Engineer: The target is the GIY-YIG domain of UvrABC system protein C from Limosilactobacillus reuteri: DKPGCYLMKNINDQIIYVGKAKNLKNRVRSYFKSSHTGKVAKMVSEVADFETIVTSTNKESFLLEITLIQKHQPYFNI

The starting antibody Fv is: VH: QVQLVQSGAEVKKPGASVKVSCKASGYSFEKKSIHWVRQAPGQGLEWMGYILPSFGYAKYNEKFRGKATMTSDTSASTAYMELSSLRSDDTAVYYCARRGYHGTSFAYWGQGTTVTVSS VL: DIVMTQSPSTLSASVGDRVTITCKASQDVGNYFAWYQQKPGKAPKLLISDATKLASGVPSRFSGSGSGTEFTLTISSLQPDDFATYFCQQAKSLPWTFGQGTKLEIK

Co-folded model of the target and the binder:
């Protein structure tokens, strides 16, 4: 799939986590295929929707991730 | 434009099961949860839960845990809700619904599927 | 569960009247709140989102106010098309819950 960022949203339409990936499809899928503990398990339990932003390169996805985290201050990125 | 089209009315006997479908169009089906809401005859609305289709991840109102099973088929852009061990008090109209692009409110509704459980 | 209580349960009014329906939440729901209209045999239709925001295509005679625990839907000049049942809904905490409904009857 394509590189970019993903934004996990909760039931209140708040962005609760921002991540980047070289392969968005595989990365987002991995959160829901395996069991998790701690903070990751709590984050997954709160997801209701997600969005993706495709980028041209991995470098662009890295820069975009930083920008989105700074802008939105997602709870689970702390 | 977003549309949610549901399967037709069902008449079932107690103890049977029923699977209601909700075919979505006009958006990226895999990214937005489909919620299910029921309305018993002459009654108000009850939120049953949602499914996030990409992953088969569902979250249930505890009142309906064990009664309802929510699944999806991403290739068909269709969400399903199966009701098991039907009883007469499961008689209701069942809606699928989706939130608007922004906010938490249900901007898009299916037309409803009437499930009647009678002996 | 957050209980949503509407009043009145039934309201009779004439075309042209100003109509007010209230909804009280058992806990603070902020502005995570919506109003819906439902006509017999039809799915609910979103009227007001975020407590005060008029949904697309909804006539301006509808307005919503309130926040926290007390909310109001107002129809400034009742039209024949407004005969319906109205539901409030909180979307702050799971399970999401609806009010019991207010049936608006035209005299």
């Amino acid at each position: 799939d394509k590189p970019g960022c993903y934004l996990m949203k909760n039931i209140n339409d708040q962005i609760i986590y921002v991540g980047k990936a070289k392969n968005l499809k595989n990365r987002v899928r991995s959160y829901f295929k395996s069991s998790h503990t701690g903070k990751v398990a709590k984050m997954v339990s709160e997801v209701a929707d997600f969005e993706t932003i495709v980028t041209s390169t991995n470098k662009e996805s890295f820069l975009l991730e930083i920008t989105l985290i700074q802008k939105h201050q997602p709870y689970f990125n702390i | 434009q977003v549309q949610l089209v549901q399967s037709g009315a069902e008449v079932k006997k107690p103890g049977a099961s029923v699977k209601v479908s909700c075919k979505a169009s006009g958006y990226s089906f895999e990214k937005k949860s489909i919620h299910w809401v029921r309305q018993a005859p002459g009654q108000g609305l009850e939120w049953m839960g949602y499914i996030l289709p990409s992953f088969g991840y569902a979250k249930y109102n505890e009142k309906f845990r064990g009664k309802a099973t929510m699944t999806s088929d991403t290739s068909a852009s269709t969400a399903y809700m199966e009701l098991s061990s039907l009883r007469s008090d499961d008689t209701a109209v069942y809606y699928c619904a989706r939130r608007g692009y922004h906010g938490t409110s249900f901007a898009y509704w299916g037309q409803g599927t009437t499930v009647t459980v009678s002996s | 569960d957050i209980v949503m209580t509407q009043s009145p349960s039934t309201l009779s009014a004439s075309v042209g009247d100003r109509v007010t329906i209230t909804c009280k939440a058992s806990q603070d729901v902020g502005n995570y709140f919506a109003w819906y209209q439902q006509k017999p045999g039809k799915a609910p239709k979103l009227l007001i989102s975020d407590a005060t925001k008029l949904a697309s295509g909804v006539p301006s005679r509808f307005s919503g106010s309130g926040s926290g625990t007390e909310f109001t839907l107002t129809i400034s000049s009742l039209q024949p098309d407004d005969f319906a049942t109205y539901f409030c809904q909180q979307a702050k905490s799971l399970p999401w819950t609806f009010g019991q409904g207010t049936k608006l009857e035209i005299k």

How does it sit?

Analyst: Every structure and binding effect here is computed, not measured. Numbering is sequential along each chain; binder residues carry VH or VL, and unlabelled residues are the target's. CDR-H1 lies along the strand from Ala48 to Thr52. CDR-H2 covers helical residues Val28, Arg29, Phe32 and Ser45. CDR-H3 and VL meet the loop from Ile11 to Gln14.

Engineer: In CDR-H1, VH Lys31 hydrogen-bonds to Phe50 and Thr52, and VH Ser33 to Ala48 and Asp49. Does mutating VH lysine 31 to arginine and VH serine 33 to arginine gain or lose affinity?

Analyst: It loses predicted affinity. VH Arg33 forms a salt bridge with Asp49, but the pose shifts, VH Lys32 loses its own bridge there, and VH Arg31 leaves Phe50. Crowding may displace the loop.

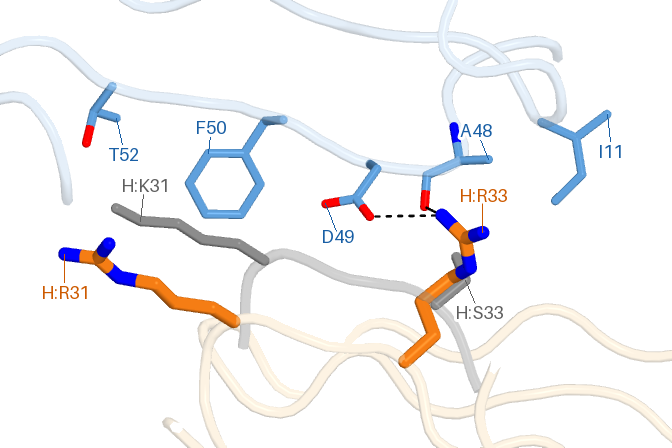
VH serine 33 to arginine and lysine 31 to arginine near Ala48, Asp49 and Phe50, with old side chains gray, new ones orange and target residues blue. Throughout, dashed lines are the polar contacts of just the one model drawn; some don't hold up in repeat predictions, and the text doesn't count them.

Engineer: In CDR-H3, the VH Gly103 backbone bonds to Asp13. Does VH glycine 103 to histidine strengthen, weaken or preserve binding?

Analyst: Weakens, by this estimate. The bond disappears and histidine only grazes Asp13, perhaps because a side chain hinders the backbone's approach.

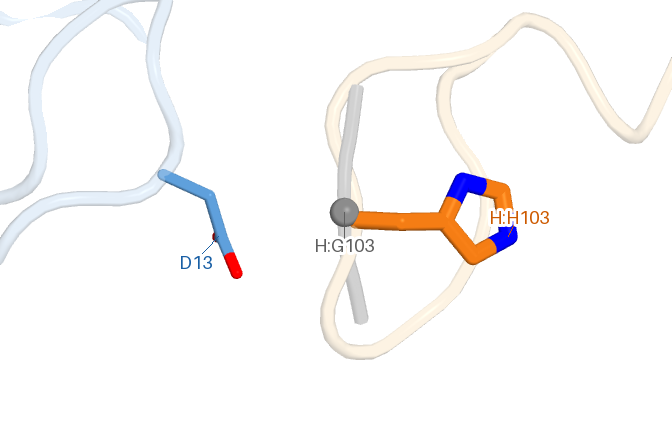
VH glycine 103 to histidine beside Asp13.

Engineer: VH Lys31 touches Phe50 and Thr52; VL Tyr32, in CDR-L1, touches Asn12 and Gln14. Should I expect VH lysine 31 to leucine with VL tyrosine 32 to threonine to boost binding?

Analyst: No, expect about the same. Leucine retains the packing and backbone bond with Phe50, while threonine makes no lasting contact. The tyrosine's contacts seem dispensable in this pairing.

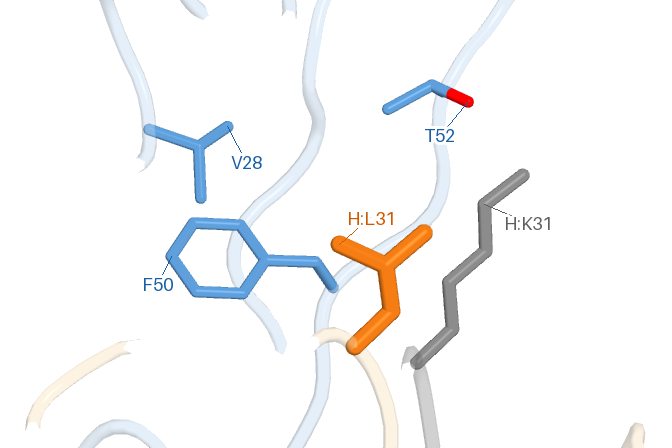
VH lysine 31 to leucine near Val28, Phe50 and Thr52.

Engineer: At that same strand contact, does VH lysine 31 to isoleucine alone gain or lose affinity?

Analyst: Neither; predicted affinity is roughly conserved. The Thr52 bond goes but both Phe50 interactions remain, suggesting that the lysine's charged tip matters little.

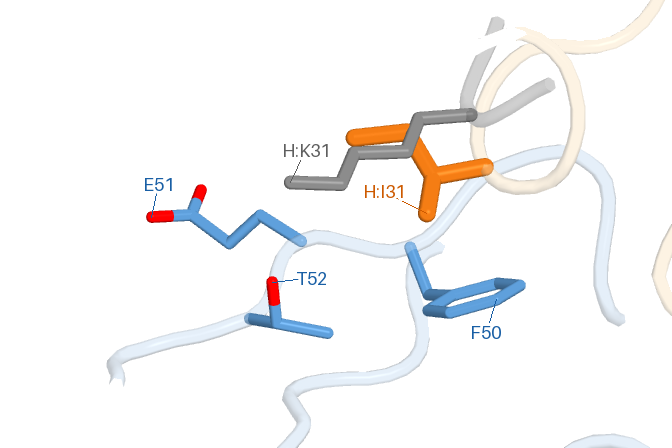
VH lysine 31 to isoleucine beside Phe50, Glu51 and Thr52.

Engineer: VH Phe55 rests against Val28, Arg29 and Phe32, and VL Trp96, in CDR-L3, against Ile11. What is your estimate for VH phenylalanine 55 to leucine with VL tryptophan 96 to isoleucine?

Analyst: Binding weakens in the prediction. Both keep their partners and leucine adds Phe50, but VH Lys31 and VH Tyr57 lose bonds to the target backbone. Smaller side chains may support the interface less well.

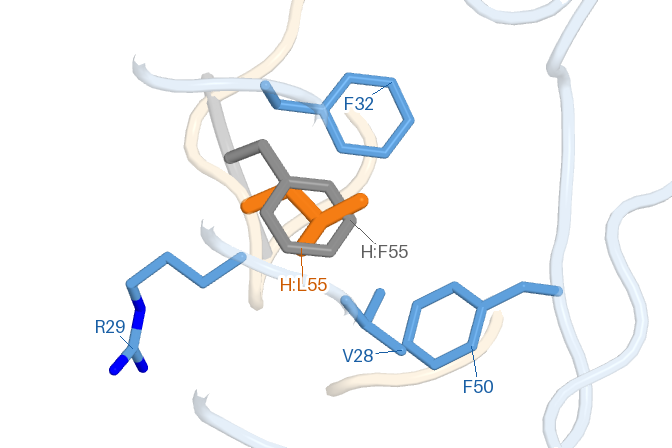
VH phenylalanine 55 to leucine among Val28, Arg29, Phe32 and Phe50.

Engineer: VH Lys32 pairs with Asp49, and VH Ser54 touches Phe50. Should VH lysine 32 to phenylalanine with VH serine 54 to methionine boost binding?

Analyst: No, expect a decline. Methionine still meets Phe50, but the salt bridge goes and VH Tyr57 leaves Ser45. Either loss could contribute.

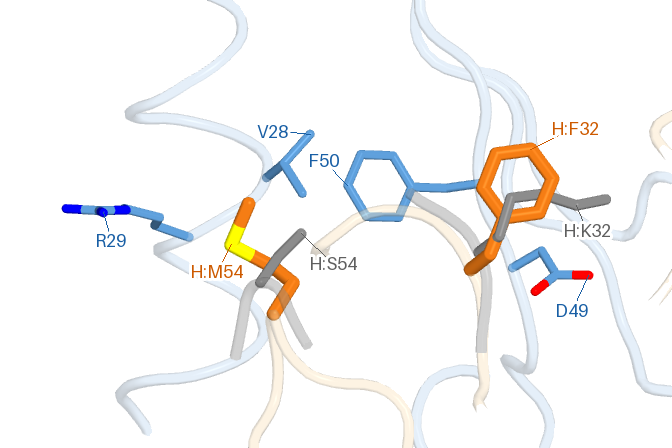
VH serine 54 to methionine and lysine 32 to phenylalanine near Val28, Asp49 and Phe50.

Engineer: Returning to the backbone bond with Asp13, does VH glycine 103 to lysine gain or lose affinity?

Analyst: It loses computed affinity. Despite their opposite charges, lysine hardly reaches Asp13, and VL loses contacts with Ile11 and Asn12. Again, glycine's small size or flexibility probably matters.

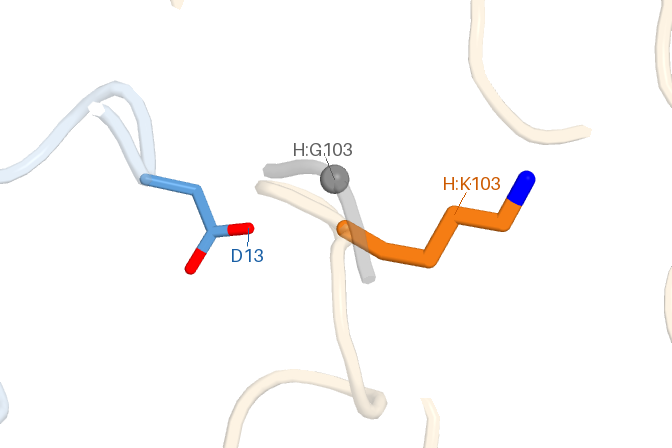
VH glycine 103 to lysine beside Asp13.

Engineer: VH Ser33 holds Ala48 and Asp49, and VH Gly103 holds Asp13. Do VH serine 33 to tryptophan and VH glycine 103 to tyrosine together strengthen, weaken or preserve binding?

Analyst: They weaken it greatly, by this estimate. No reliable pose emerges, so a clash from the large rings is only a guess.

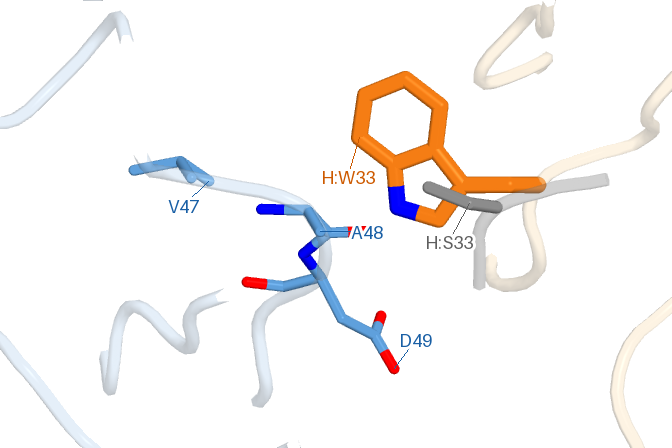
VH serine 33 to tryptophan with Val47, Ala48 and Asp49.

Engineer: VH Lys32 bridges to Asp49, while VH Tyr101 in CDR-H3 skims Asp13 and Glu51. Should I expect a boost from VH lysine 32 to histidine with VH tyrosine 101 to asparagine?

Analyst: No, expect little change, leaving the start as the incumbent. Both new residues make only marginal contact, so that salt bridge appears not to be essential.

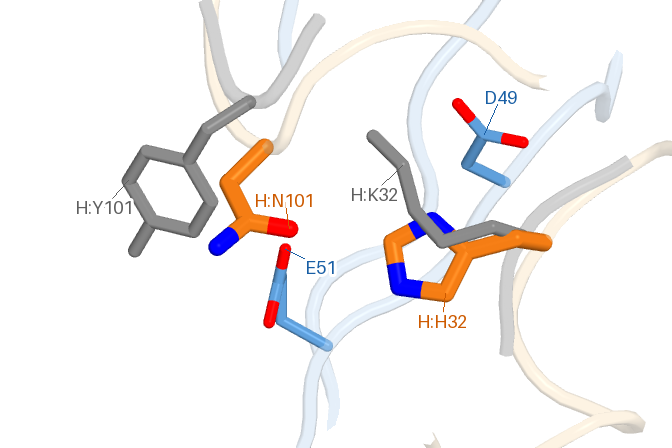
VH lysine 32 to histidine and tyrosine 101 to asparagine near Asp49 and Glu51.

Engineer: In CDR-H2, VH Ser54 touches Phe50, and VH Phe55 touches Val28, Arg29 and Phe32. Does VH serine 54 to methionine with VH phenylalanine 55 to tryptophan gain or lose affinity?

Analyst: It gains predicted affinity and becomes the incumbent. Methionine spans Val28, Arg29 and Phe50. Tryptophan bonds to the Val28 backbone and nestles among Tyr31, Phe32, Val44, Val47 and Phe50, while VH Glu30 gains a salt bridge with Arg29. Fuller coverage of this largely hydrophobic patch probably helps, though neither mutation can be credited alone.

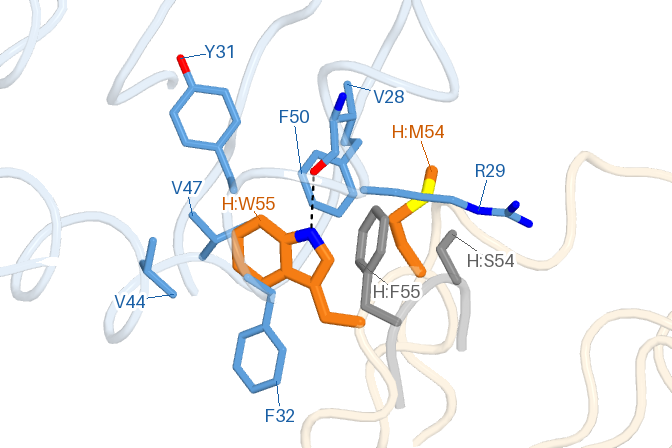
VH phenylalanine 55 to tryptophan and serine 54 to methionine among Val28, Tyr31, Phe32 and Phe50.

Engineer: VH Tyr50, also in CDR-H2, now leans on Ala48. What is your estimate for VH tyrosine 50 to methionine?

Analyst: Modelled binding strengthens slightly, and the mutation is kept. Methionine touches the same residue, so the contacts don't explain the gain.

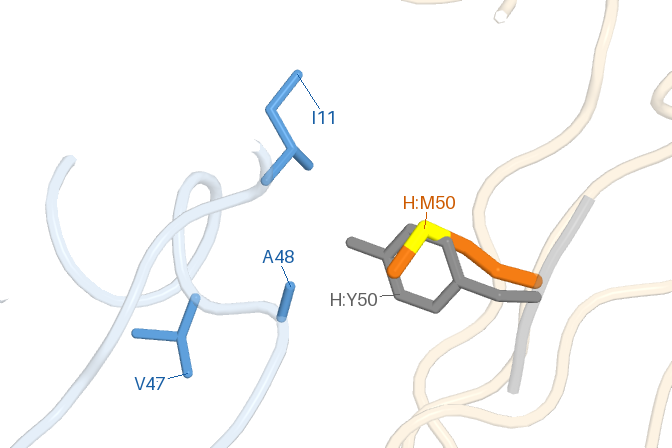
VH tyrosine 50 to methionine near Ile11, Val47 and Ala48.

Engineer: VH Tyr101 now skims Lys9 and Glu51, and the VL Ala91 backbone in CDR-L3 bonds to Asn12. Should VH tyrosine 101 to leucine with VL alanine 91 to serine boost binding?

Analyst: Yes, a slight boost is predicted, and both carry forward. Leucine grazes Lys9 and serine keeps the backbone bond. VH Arg99 gains a salt bridge with Asp13, so the benefit may be indirect.

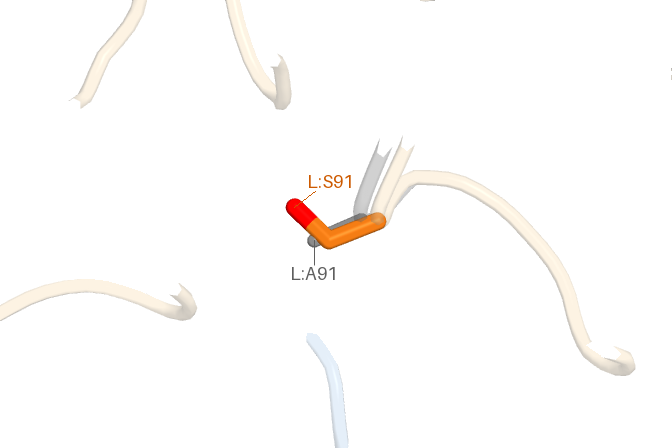
VL alanine 91 to serine, with no target residue near enough to draw.

Engineer: VH Arg99, in CDR-H3, bonds to the Asn10 and Ile11 backbones and pairs with Asp13 and Asp49. VH Ser33 holds Ala48 and Asp49. Does VH serine 33 to lysine with VH arginine 99 to tryptophan gain or lose affinity?

Analyst: It loses heavily in the prediction, with no dependable pose. The pair may disrupt the polar network around Asp49.

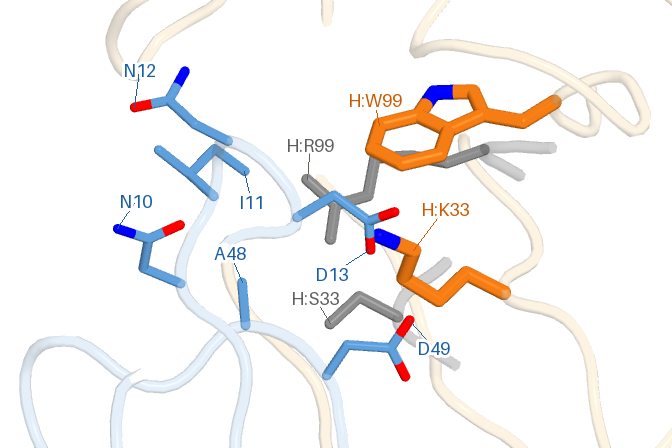
VH arginine 99 to tryptophan and serine 33 to lysine with Asn10, Ile11, Asp13 and Asp49.

Engineer: VH Lys59, in CDR-H2, bonds to the Ser45 backbone. Does VH lysine 59 to arginine strengthen, weaken or preserve binding?

Analyst: Strengthens slightly, by this estimate, giving a new incumbent. Arginine reaches the backbones of both Ser45 and Val47, and VH Tyr57 regains its Ser45 bond. The branched guanidinium group probably suits these neighbouring carbonyls.

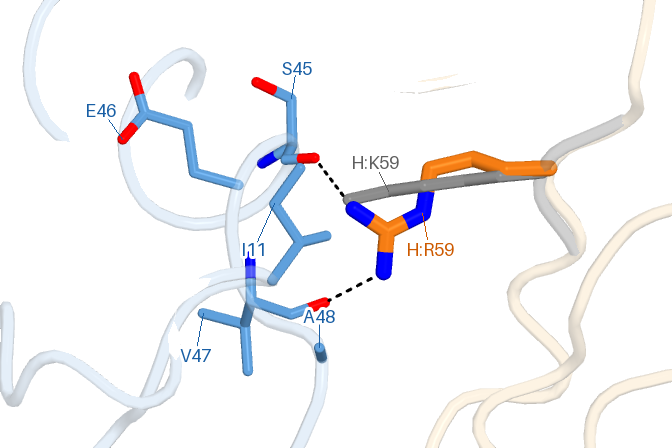
VH lysine 59 to arginine beside Ser45, Glu46 and Val47.

Engineer: Nearby VH Tyr57 lies against Phe32 and Ser45, and VL Leu94, in CDR-L3, against Ile11. Should VH tyrosine 57 to isoleucine with VL leucine 94 to lysine boost binding?

Analyst: No, expect a steep decline. Isoleucine keeps only Phe32. Lysine still touches Ile11, but bonds to Asn10, Asp13 and Gln14 vanish elsewhere. Losing Ser45 and placing charge beside hydrophobic Ile11 could both hurt.

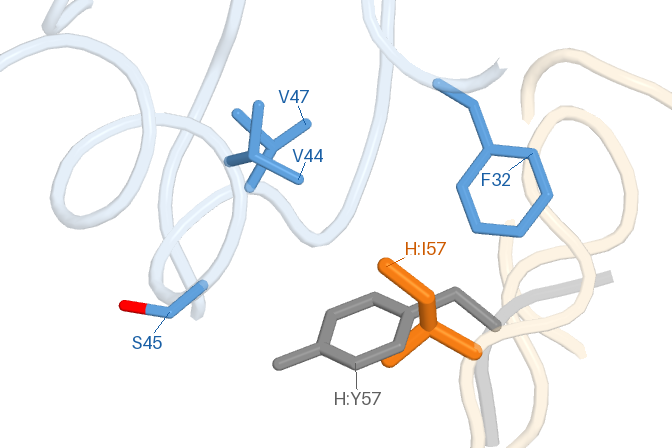
VH tyrosine 57 to isoleucine near Phe32, Val44 and Ser45.

Engineer: VH Arg99 and VH Gly103 both engage Asp13. Does VH arginine 99 to tyrosine with VH glycine 103 to asparagine gain or lose affinity?

Analyst: Predicted affinity falls sharply. Without a trustworthy pose, I can only infer that CDR-H3 no longer fits the target loop.

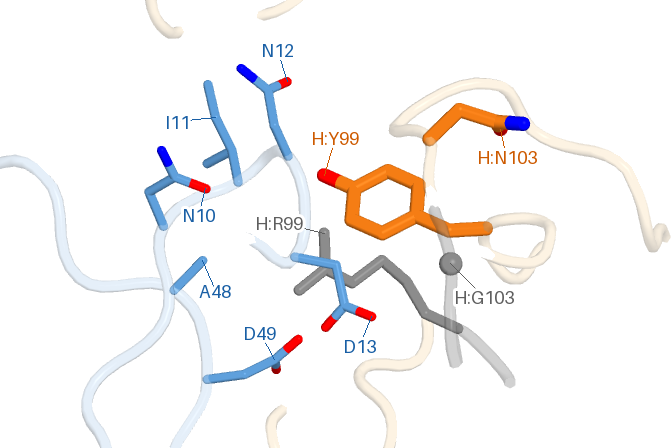
VH arginine 99 to tyrosine and glycine 103 to asparagine with Ile11, Asn12, Asp13 and Asp49.

Engineer: What is your estimate for VH arginine 99 to asparagine alone, given the arginine's links to Asn10, Ile11, Asp13 and Asp49?

Analyst: Computed binding weakens slightly. Asparagine merely brushes Asp49, and VH Met50 leaves Ala48. That is a small cost for so many bonds, suggesting the earlier large losses involved aromatic bulk or the accompanying mutations.

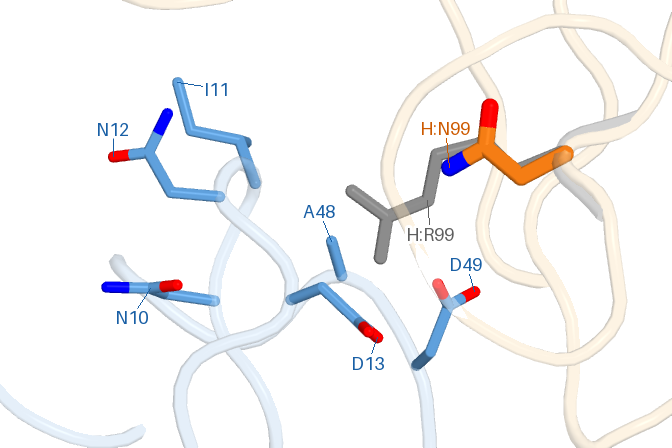
VH arginine 99 to asparagine near Asn10, Ile11, Asp13 and Asp49.

Engineer: VH Lys31 contacts Phe50 and Thr52; VH Tyr57 contacts Phe32 and Ser45. Should VH lysine 31 to phenylalanine with VH tyrosine 57 to lysine boost binding?

Analyst: No, expect a decline. Phenylalanine adds Lys25 and Val28, but VH Lys57 finds no stable partner and VH Trp55 loses its Val28 bond and some packing. The CDR-H2 losses probably outweigh the additions.

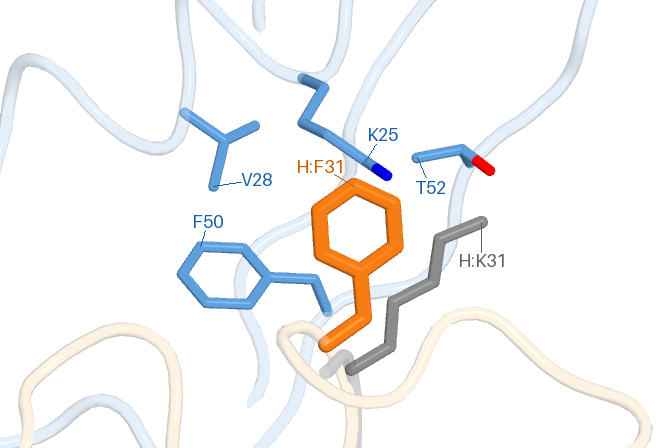
VH lysine 31 to phenylalanine among Lys25, Val28, Phe50 and Thr52.

Engineer: VH Ser33 still bonds to Ala48 and Asp49. Does VH serine 33 to lysine alone gain or lose affinity?

Analyst: It loses a great deal of predicted affinity. Lysine pairs with Asp49, but the pose moves and VH Lys31 leaves Phe50. As with arginine, a long side chain seems to pry CDR-H1 off the strand.

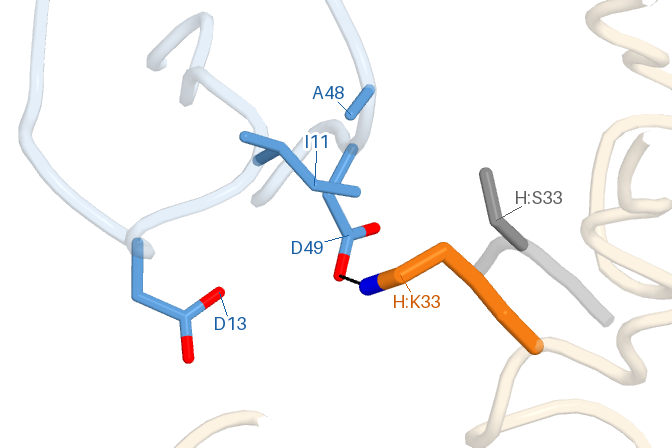
VH serine 33 to lysine near Ile11, Asp13, Ala48 and Asp49.

Engineer: Which design is best overall?

Analyst: The incumbent, carrying VH Met50, VH Met54, VH Trp55, VH Arg59, VH Leu101 and VL Ser91. It has a confidently modelled interface and is predicted to bind far better than the start: VH: QVQLVQSGAEVKKPGASVKVSCKASGYSFEKKSIHWVRQAPGQGLEWMGMILPMWGYARYNEKFRGKATMTSDTSASTAYMELSSLRSDDTAVYYCARRGLHGTSFAYWGQGTTVTVSS VL: DIVMTQSPSTLSASVGDRVTITCKASQDVGNYFAWYQQKPGKAPKLLISDATKLASGVPSRFSGSGSGTEFTLTISSLQPDDFATYFCQQSKSLPWTFGQGTKLEIK

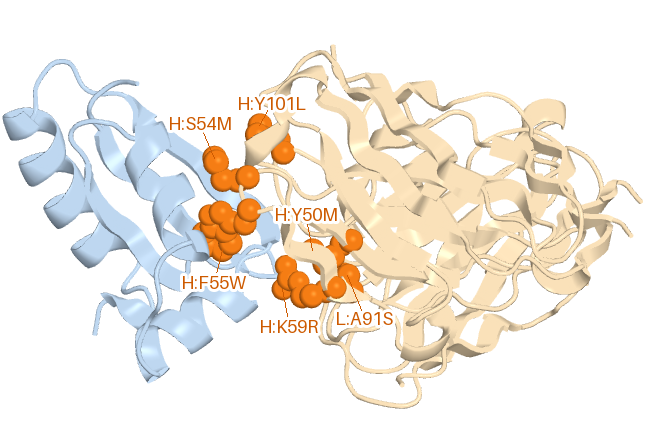
The final complex, with the target pale blue, the binder pale orange and side chains differing from the start as orange spheres.

Engineer: What does this target want from a binder?

Analyst: The predictions favor large hydrophobic side chains over the patch around Val28, Phe32 and Phe50, where VH Met54 and VH Trp55 together give the clearest gain. They also favor hydrogen-bond donors facing the target backbone, such as VH Tyr57 and VH Arg59, and modestly prefer VH Arg99 between Asp13 and Asp49. VH position 31 tolerates aliphatic replacements that keep the Phe50 backbone bond.

They favor keeping VH Ser33 and VH Gly103 small. Variants that shrink VH position 55 and VL Trp96 or replace VH Tyr57 fare worse, though that evidence comes from paired mutations. Above all, they argue against forcing long basic side chains toward the aspartates from positions that appear to have no room.